# Fitting a minibinder to a BlaI/MecI/CopY family regulator

The site on this bacterial BlaI/MecI/CopY family transcriptional regulator posed a problem of mixed chemistry. Methionines and tyrosines lay among small side chains and positively charged arginines, so a binder had to cover nonpolar surface while accommodating charges and hydroxyl groups.

Target sequence, which may be a single domain of the protein: MGIRATEGAAGKAEPGSGDATPDRRSRIMGDLEAAVMDCVWELGTASVRDVHRCLLVRKPIAYTTVMTVMSRLAAKGMLVARPLERAYLYEATTGRHEFYAGVIRDFMSDALAGADRAVLAQFVDTVTERDREQLELLAQIIEEKRREGLSPR

Starting minibinder, 91 residues: SEEEIRKLEDELEFAQPDLFIYIVERAEKRQGGELSEEQPDALWKVIKGDEPPDEETKKLVAEIIALLSPEERAEAEKKMADVAAAKAKLQ

Here is the predicted structure of the unmutated complex.
Amino acid sequence: MGIRATEGAAGKAEPGSGDATPDRRSRIMGDLEAAVMDCVWELGTASVRDVHRCLLVRKPIAYTTVMTVMSRLAAKGMLVARPLERAYLYEATTGRHEFYAGVIRDFMSDALAGADRAVLAQFVDTVTERDREQLELLAQIIEEKRREGLSPR
Amino acid sequence: SEEEIRKLEDELEFAQPDLFIYIVERAEKRQGGELSEEQPDALWKVIKGDEPPDEETKKLVAEIIALLSPEERAEAEKKMADVAAAKAKLQ
Repeated sequence: MGIRATEGAAGKAEPGSGDATPDRRSRIMGDLEAAVMDCVWELGTASVRDVHRCLLVRKPIAYTTVMTVMSRLAAKGMLVARPLERAYLYEATTGRHEFYAGVIRDFMSDALAGADRAVLAQFVDTVTERDREQLELLAQIIEEKRREGLSPR
Repeated sequence: SEEEIRKLEDELEFAQPDLFIYIVERAEKRQGGELSEEQPDALWKVIKGDEPPDEETKKLVAEIIALLSPEERAEAEKKMADVAAAKAKLQ
């Protein structure tokens, strides 16, 4: 960290924002970290070799890169190395839905707390630009939940 | 037996990454930053031991090992012995 002297004053990314906020969750994992987590969530308990094979389906990647990323995810508390009889294995510390629900919850409580209509509209516009299909799915789920709350009519 | 071979393969699949992660994690901590891309690859070549290391590989591994304390080097040597024992059982 060549900017350690200024981390607390100006940093928008890790580690310059080192207060107790859940910034780590709202700062989405890098692409490779996310891909590793997806593999572990799909596999449940996974060796480095299992994750490497999972990732190779999509693109070439060095085995050593997978090992180092998994070790770093474990240091962050996102994976745990299991006590092991026979192979070096990892598990995710939280499930996929629980993890992303936490990211969303932290975002809502930190970024959108007291947000006015304009801020909320910008958020929706951002989602719409990236993935309209997901926005439509969310709208459907919200309407279903609203109807469920009225079901005992 | 197939069960015995599987157990030995699992033992090696633990020992090699265990040694690799031990060394890399301690070296990066002592250096205060990530190793170069070439350094972990060189270390893994030595741990796998499929081929004799060339001079550049030896140099890169020596750089990593130099970052470790004497106590950490002793533990790494113990883990390397575990790797060697597991490989010998399979061959």

All structures and binding changes described here were computed predictions, not laboratory measurements.

In the starting model, the binder's helix 1 ran across the site, reaching target R49, M67, R72, R86 and Y88, while helix 2 met target Y63, T64 and M67. Each step applied one or more changes to the running best and was compared with it.

## The Y88 surface and R49

Step 1 combined F14G and D18N in helix 1 with P40A in helix 2. Once these were adopted, the binder was predicted to bind much more tightly. F14 had rested against target L84, A87 and Y88, whereas glycine only grazed Y88. N18 stayed against Y88, and position 40 traded a marginal contact with target T64 for one with T68.

The pose shifted, bringing binder P17 onto target V48 and M67 and moving binder I21 from Y88 to M67. Shedding a bulky ring and a charge may have let the helix settle, though no single change could be credited. All three were carried forward.

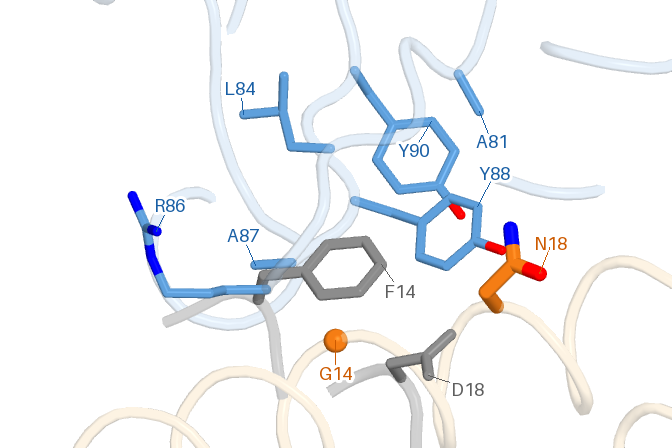
F14G and D18N near target L84, A87, Y88 and Y90, with old side chains gray, new ones orange and target residues blue. Dashes in these pictures mark polar contacts in a single prediction; the text goes by what most predictions agree on, which may be fewer bonds.

Step 2 made E13D in helix 1, and the bottom line was improved predicted binding. Both acids lay against target R49 and formed a salt bridge with it, so the contacts did not explain the gain. The shorter aspartate may have lost less freedom on pairing. D13 joined the running best.

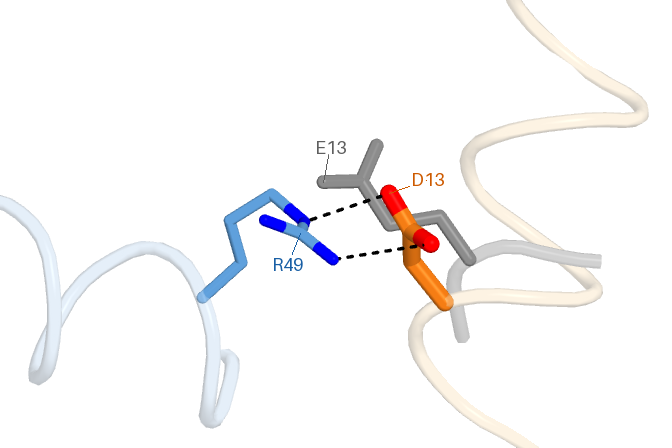
E13D beside target R49.

## From Y90 across M67 to R72

Step 3 paired N18L with E34V, and predicted binding went down sharply. In the running best, N18 touched target Y88 and hydrogen-bonded to Y90, while E34, in the binder's loop, formed a salt bridge with target R72. Neither nonpolar replacement could supply those polar interactions, and the variant could not be placed reliably. It was dropped.

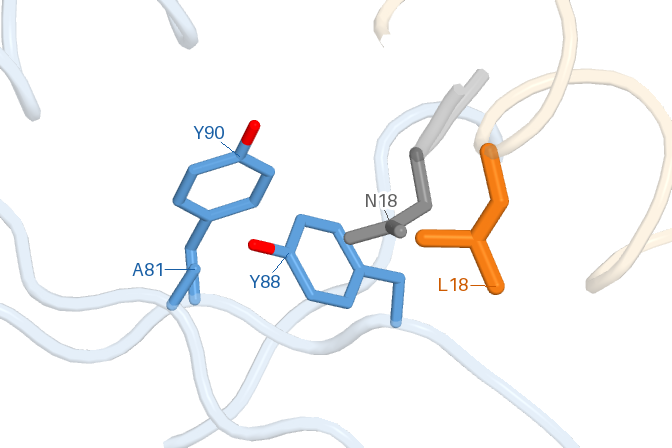
N18L beside target A81, Y88 and Y90.

Step 4 introduced P17D, I21M and E28S along helix 1. In this variant, the modelled interaction was greatly weakened. P17 had covered target V48, Y63 and M67, but aspartate kept only Y63, to which it hydrogen-bonded. M21 exchanged target Y90 for M70, and S28 gave up a salt bridge with target R72. Binder N18 also lost its hydrogen bond, and binder V24 and E25 came away from target S71 and A74. The new contacts apparently could not offset such widespread losses, and the running best stood.

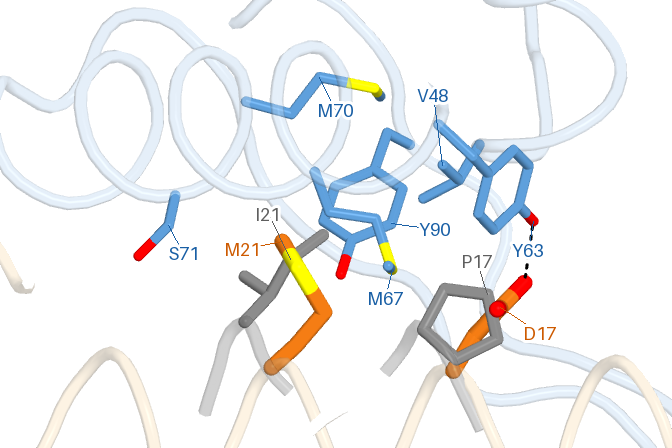
I21M and P17D among target V48, Y63, M67, M70, S71 and Y90.

Step 5 made E28L in helix 1 and E34A in the loop, and was flagged as a predicted affinity gain. Both glutamates had formed salt bridges with target R72. Now L28 lay against that arginine, and A34 hardly reached it. Binder A15 gained contact with target Y88 and binder K29 with target A75, while P17 and F20 left target Y63 and T68, respectively.

Arginine has a hydrocarbon stem that a leucine can cover, which may have been worth more here than exposed charge pairs. Both changes were kept. The result also suggested that losing an R72 salt bridge did not by itself explain steps 3 and 4.

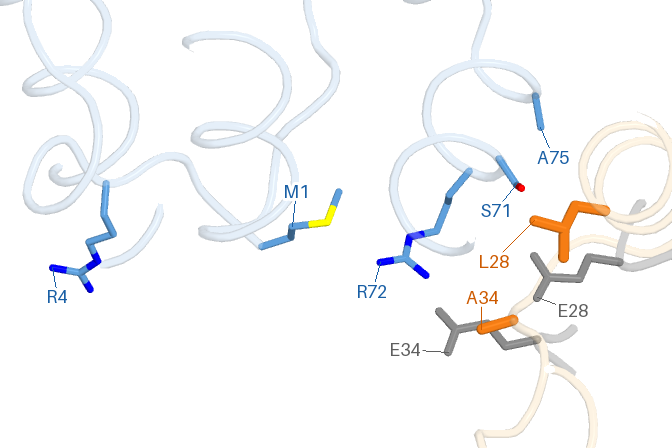
E28L and E34A near target S71, R72 and A75.

## R86 and the M67 patch

Step 6 put E11I, D13Y and N18I into helix 1. With these in place, the binder was expected to bind far more loosely. E11 had formed a salt bridge with target R86, D13 another with target R49, and N18 a hydrogen bond with target Y90. No dependable pose emerged, plausibly because these polar anchors went together. The changes were discarded.

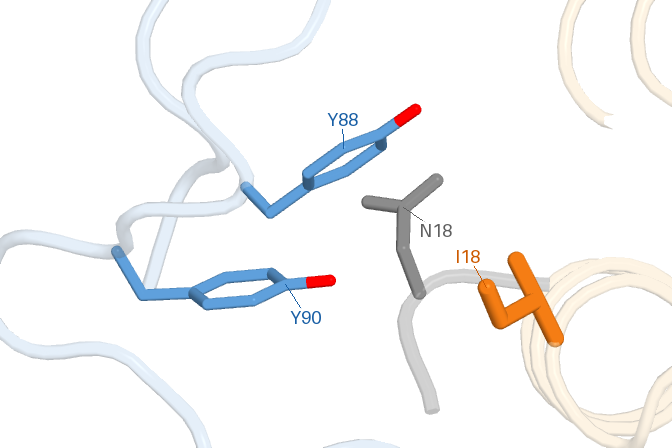
N18I near target Y88 and Y90, with the variant laid onto the earlier design's pose.

Step 7 tried F20L alone, and the upshot was much poorer predicted binding. The helix 1 phenylalanine had leaned on target M67, whereas leucine found no lasting contact and the binder took a different pose. Nonpolar character was evidently not enough, and the shorter, branched side chain may have lacked the reach. F20 stayed.

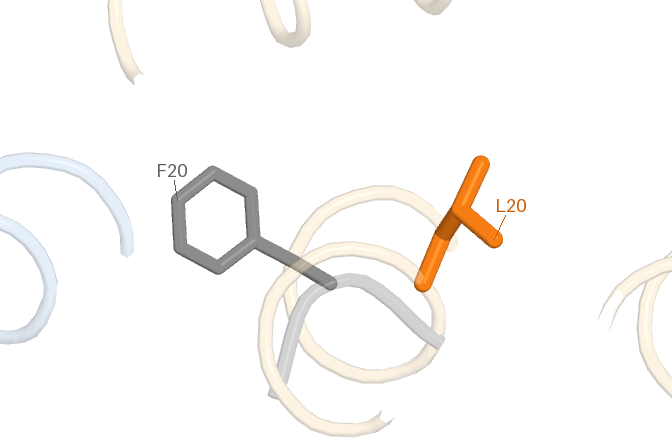
F20L, with the old binder laid onto the new pose and no target residue near enough to draw.

Step 8 made only E11Q, and computed binding fell steeply. Glutamine is about the size of glutamate but is neutral, so it could not preserve the salt bridge with target R86. The variant had no reliable placement, which suggested that the charge itself helped to position helix 1. E11 was retained.

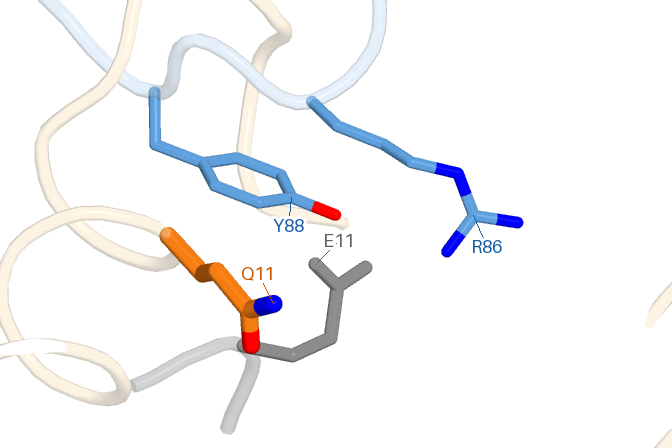
E11Q near target R86 and Y88, overlaid on the earlier design's pose.

## From V48 to A74 and A75

Step 9 combined P17L and E25N in helix 1. In this variant, the predicted interaction was much weaker. P17 had fitted against target V48 and M67, and E25 had lain across target A74 and A75. Leucine may have suited the first spot less well than proline's compact ring, and asparagine may have been too short for the second, but there was no trustworthy pose to check. Neither was kept.

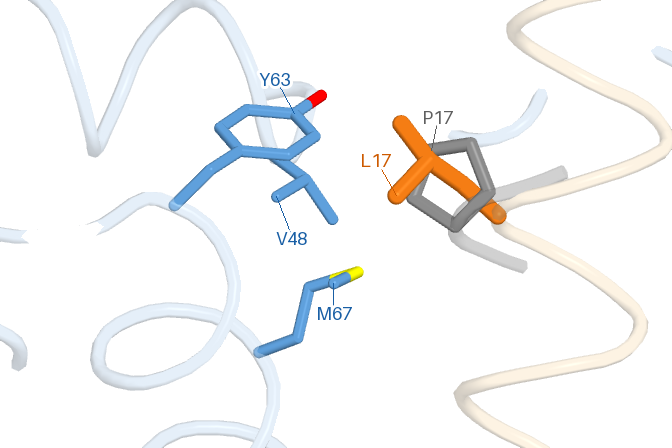
P17L near target V48, Y63 and M67, overlaid on the earlier design's pose.

Step 10, I21E with E25D, was flagged as a large predicted affinity loss. I21 had nestled against target M70, S71 and Y90, where a carboxylate would probably be costly to bury. D25 kept its charge but had less reach toward target A74 and A75. The binder's position became uncertain, and the running best was unchanged.

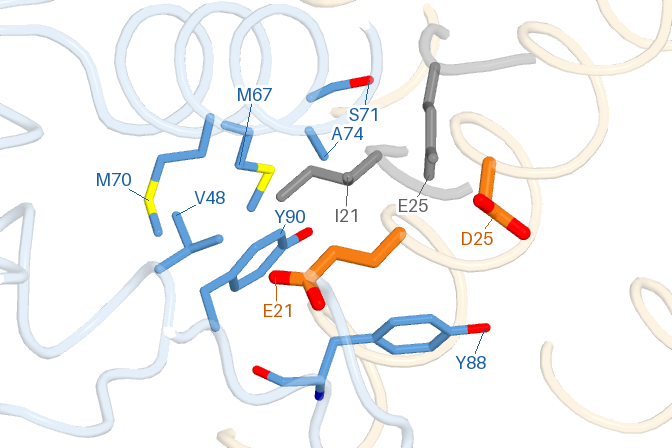
I21E and E25D near target M70, S71, A74 and Y90.

Step 11 brought in E11P, E25R and K29F. Once they were made, the binder was modelled as binding much more loosely. Proline removed the charge facing target R86 and could have distorted helix 1. R25 reversed the charge beside target A74 and A75, and F29 put a ring where lysine had touched A75. No clear pose remained, and the set was rejected. Given step 8, the loss of E11 could have been sufficient.

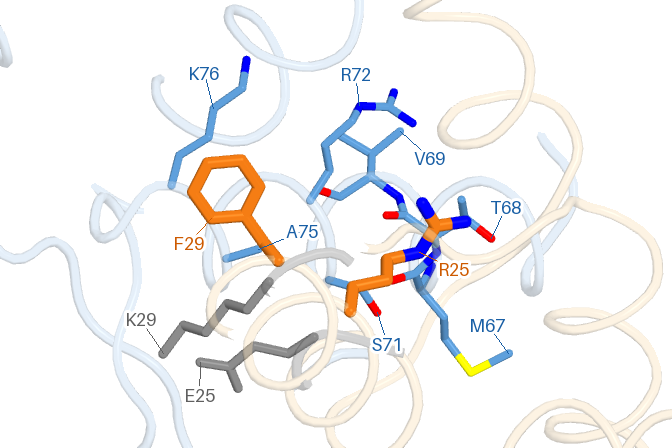
E25R and K29F near target S71, R72, A75 and K76, overlaid on the earlier design's pose.

## The tyrosines and their neighbours

Step 12 made D13G, P17Y and N18E, and the bottom line was far poorer predicted binding. Glycine removed the partner of target R49, tyrosine added bulk where proline had met target V48 and M67, and glutamate replaced the neutral amide at target Y88 and Y90. The variant had no dependable pose, and the effects could not be separated. None was carried forward.

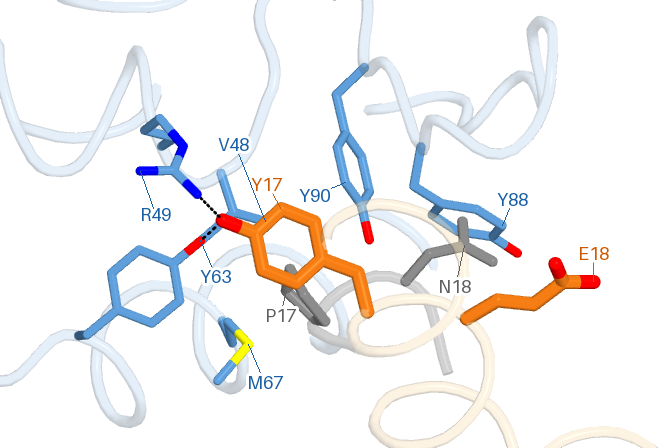
P17Y and N18E near target V48, Y63, M67, Y88 and Y90.

Step 13 paired P17D with E25M, and expected binding went down markedly. D17 again hydrogen-bonded to target Y63 and lost V48, this time keeping M67. M25 met target S71, A81 and Y88 instead of A74 and A75. Binder I21 moved from target Y90 to Y88, binder A15 left Y88, and N18 lost its hydrogen bond to Y90. As in step 4, the new contacts seemed to come at the expense of the fit around Y90. The pair was set aside.

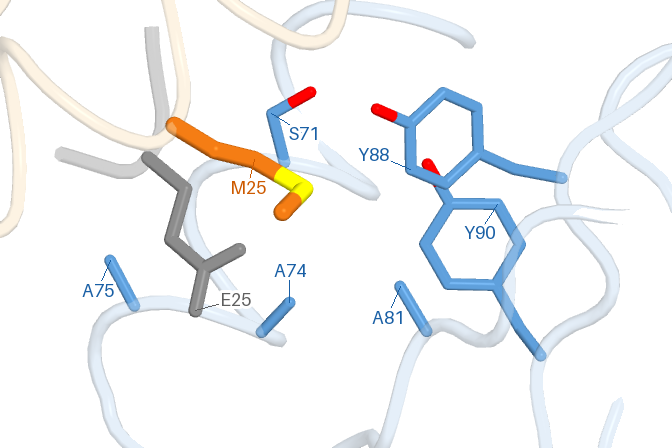
E25M among target S71, A74, A75, A81, Y88 and Y90.

Step 14 combined E11A and E25D with D41T in helix 2. In this variant, the computed interaction was greatly weakened. The changes removed the acid paired with target R86, shortened the side chain over target A74 and A75, and replaced the aspartate that had hydrogen-bonded to target T64. The variant could not be placed with confidence and was dropped. Losing E11 might explain this alone, so little was learned about D41.

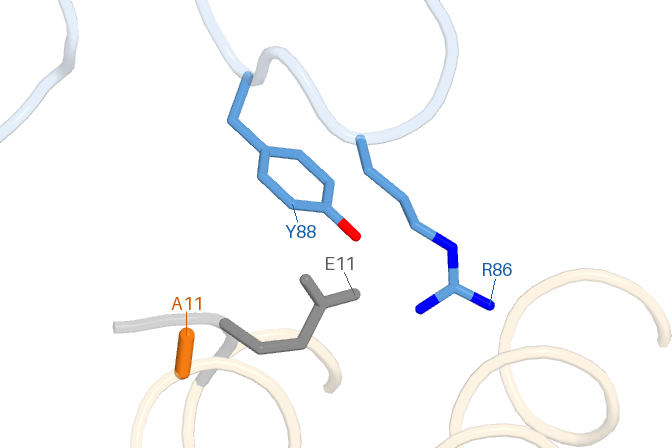
E11A near target R86 and Y88, overlaid on the earlier design's pose.

Step 15 restored two starting residues through G14F and N18D, and was flagged as a large loss of predicted affinity. A bulky ring returned where glycine had just brushed target Y88, and a charge replaced the amide bonded to target Y90. No reliable pose was found. This supported the value of G14 and N18 as a pair without separating them, and both stayed.

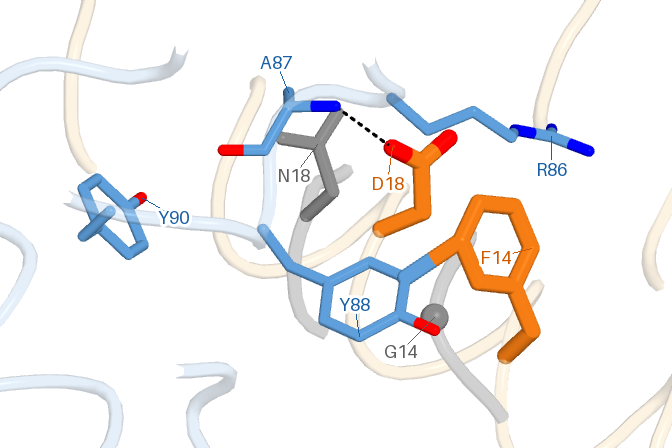
G14F and N18D beside target R86, A87, Y88 and Y90.

## The helix bearing M67 and S71

Step 16 tried F20M alone. With methionine in place, the binder was predicted to bind about as before. M20 lay against target M67 as phenylalanine had. Set beside the leucine of step 7, this suggested that reach and shape mattered more than aromaticity, since methionine is long and flexible. With no clear gain, the running best kept F20.

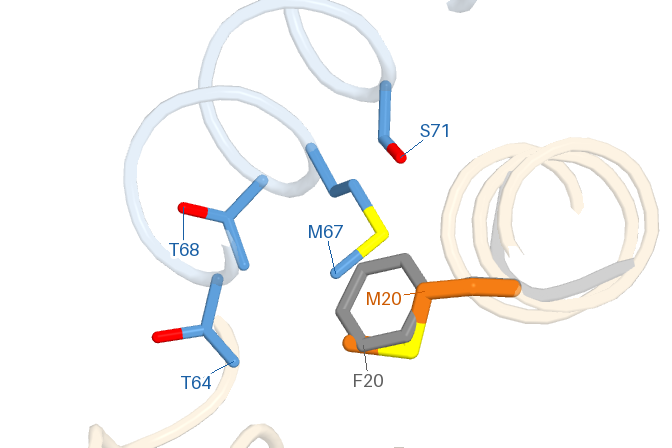
F20M near target T64, M67, T68 and S71.

Step 17 made I21R and E25G, and the upshot was much poorer modelled binding. Arginine put a long, charged side chain where isoleucine had met target M70, S71 and Y90. Glycine removed the side chain covering target A74 and A75 and may have loosened helix 1. No convincing pose resulted, and both were discarded. Together with step 10, this hinted that position 21 disfavored either charge, although E25 changed both times.

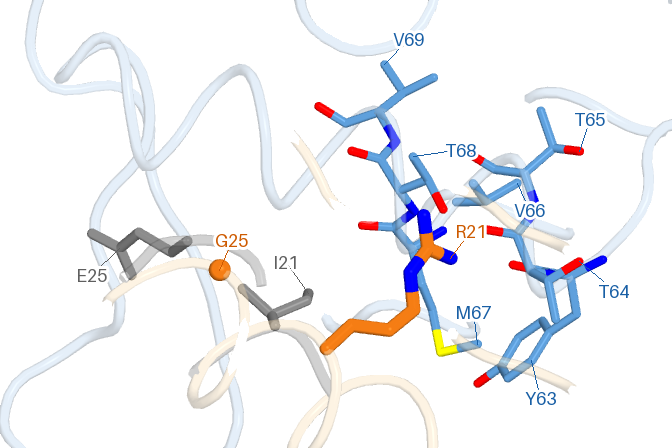
I21R and E25G with target Y63 through V69, overlaid on the earlier design's pose.

## The whole interface

The overall best was the design from step 5, carrying E13D, F14G, D18N, E28L, E34A and P40A. Its interface was modelled with confidence, and its predicted binding was far better than that of the start.

Final sequence: SEEEIRKLEDELDGAQPNLFIYIVERALKRQGGALSEEQADALWKVIKGDEPPDEETKKLVAEIIALLSPEERAEAEKKMADVAAAKAKLQ

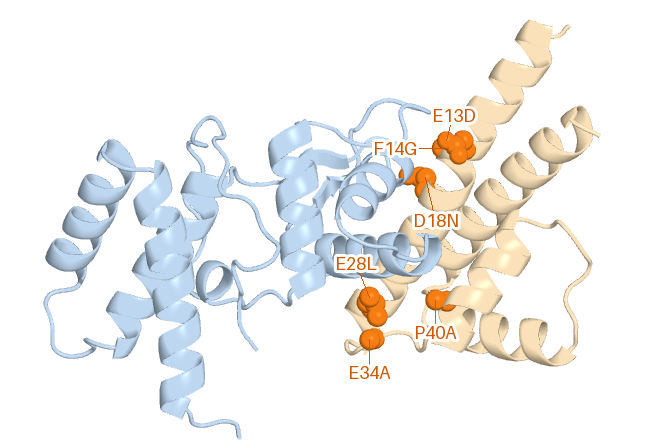
The final complex, with the target pale blue, the binder pale orange and side chains that differ from the start as orange spheres.

The predictions favored acids early in binder helix 1: glutamate at 11 for target R86, and aspartate over glutamate at 13 for target R49. At 20 they favored a nonpolar side chain able to reach target M67, either phenylalanine or methionine. These preferences were the clearest, since each rested on single changes.

Combined changes pointed to glycine at 14 and asparagine at 18 by target Y88 and Y90, proline at 17 against target V48 and M67, and isoleucine at 21 against target M70, S71 and Y90. They also favored leucine at 28 with alanine at 34 near target R72. Binder E25 covered target A74 and A75 but was never changed alone. In helix 2, D41 hydrogen-bonded to target T64, and the untested W44 lay on target Y63, T64 and M67.

The predictions argued against neutralizing binder position 11 or using leucine at 20 and, less directly, against bulk at 14, bulk or charge at 17, acidic or nonpolar residues at 18, and charge at 21. They also favored treating each target arginine separately, with acidic partners for R49 and R86 and nonpolar cover for R72.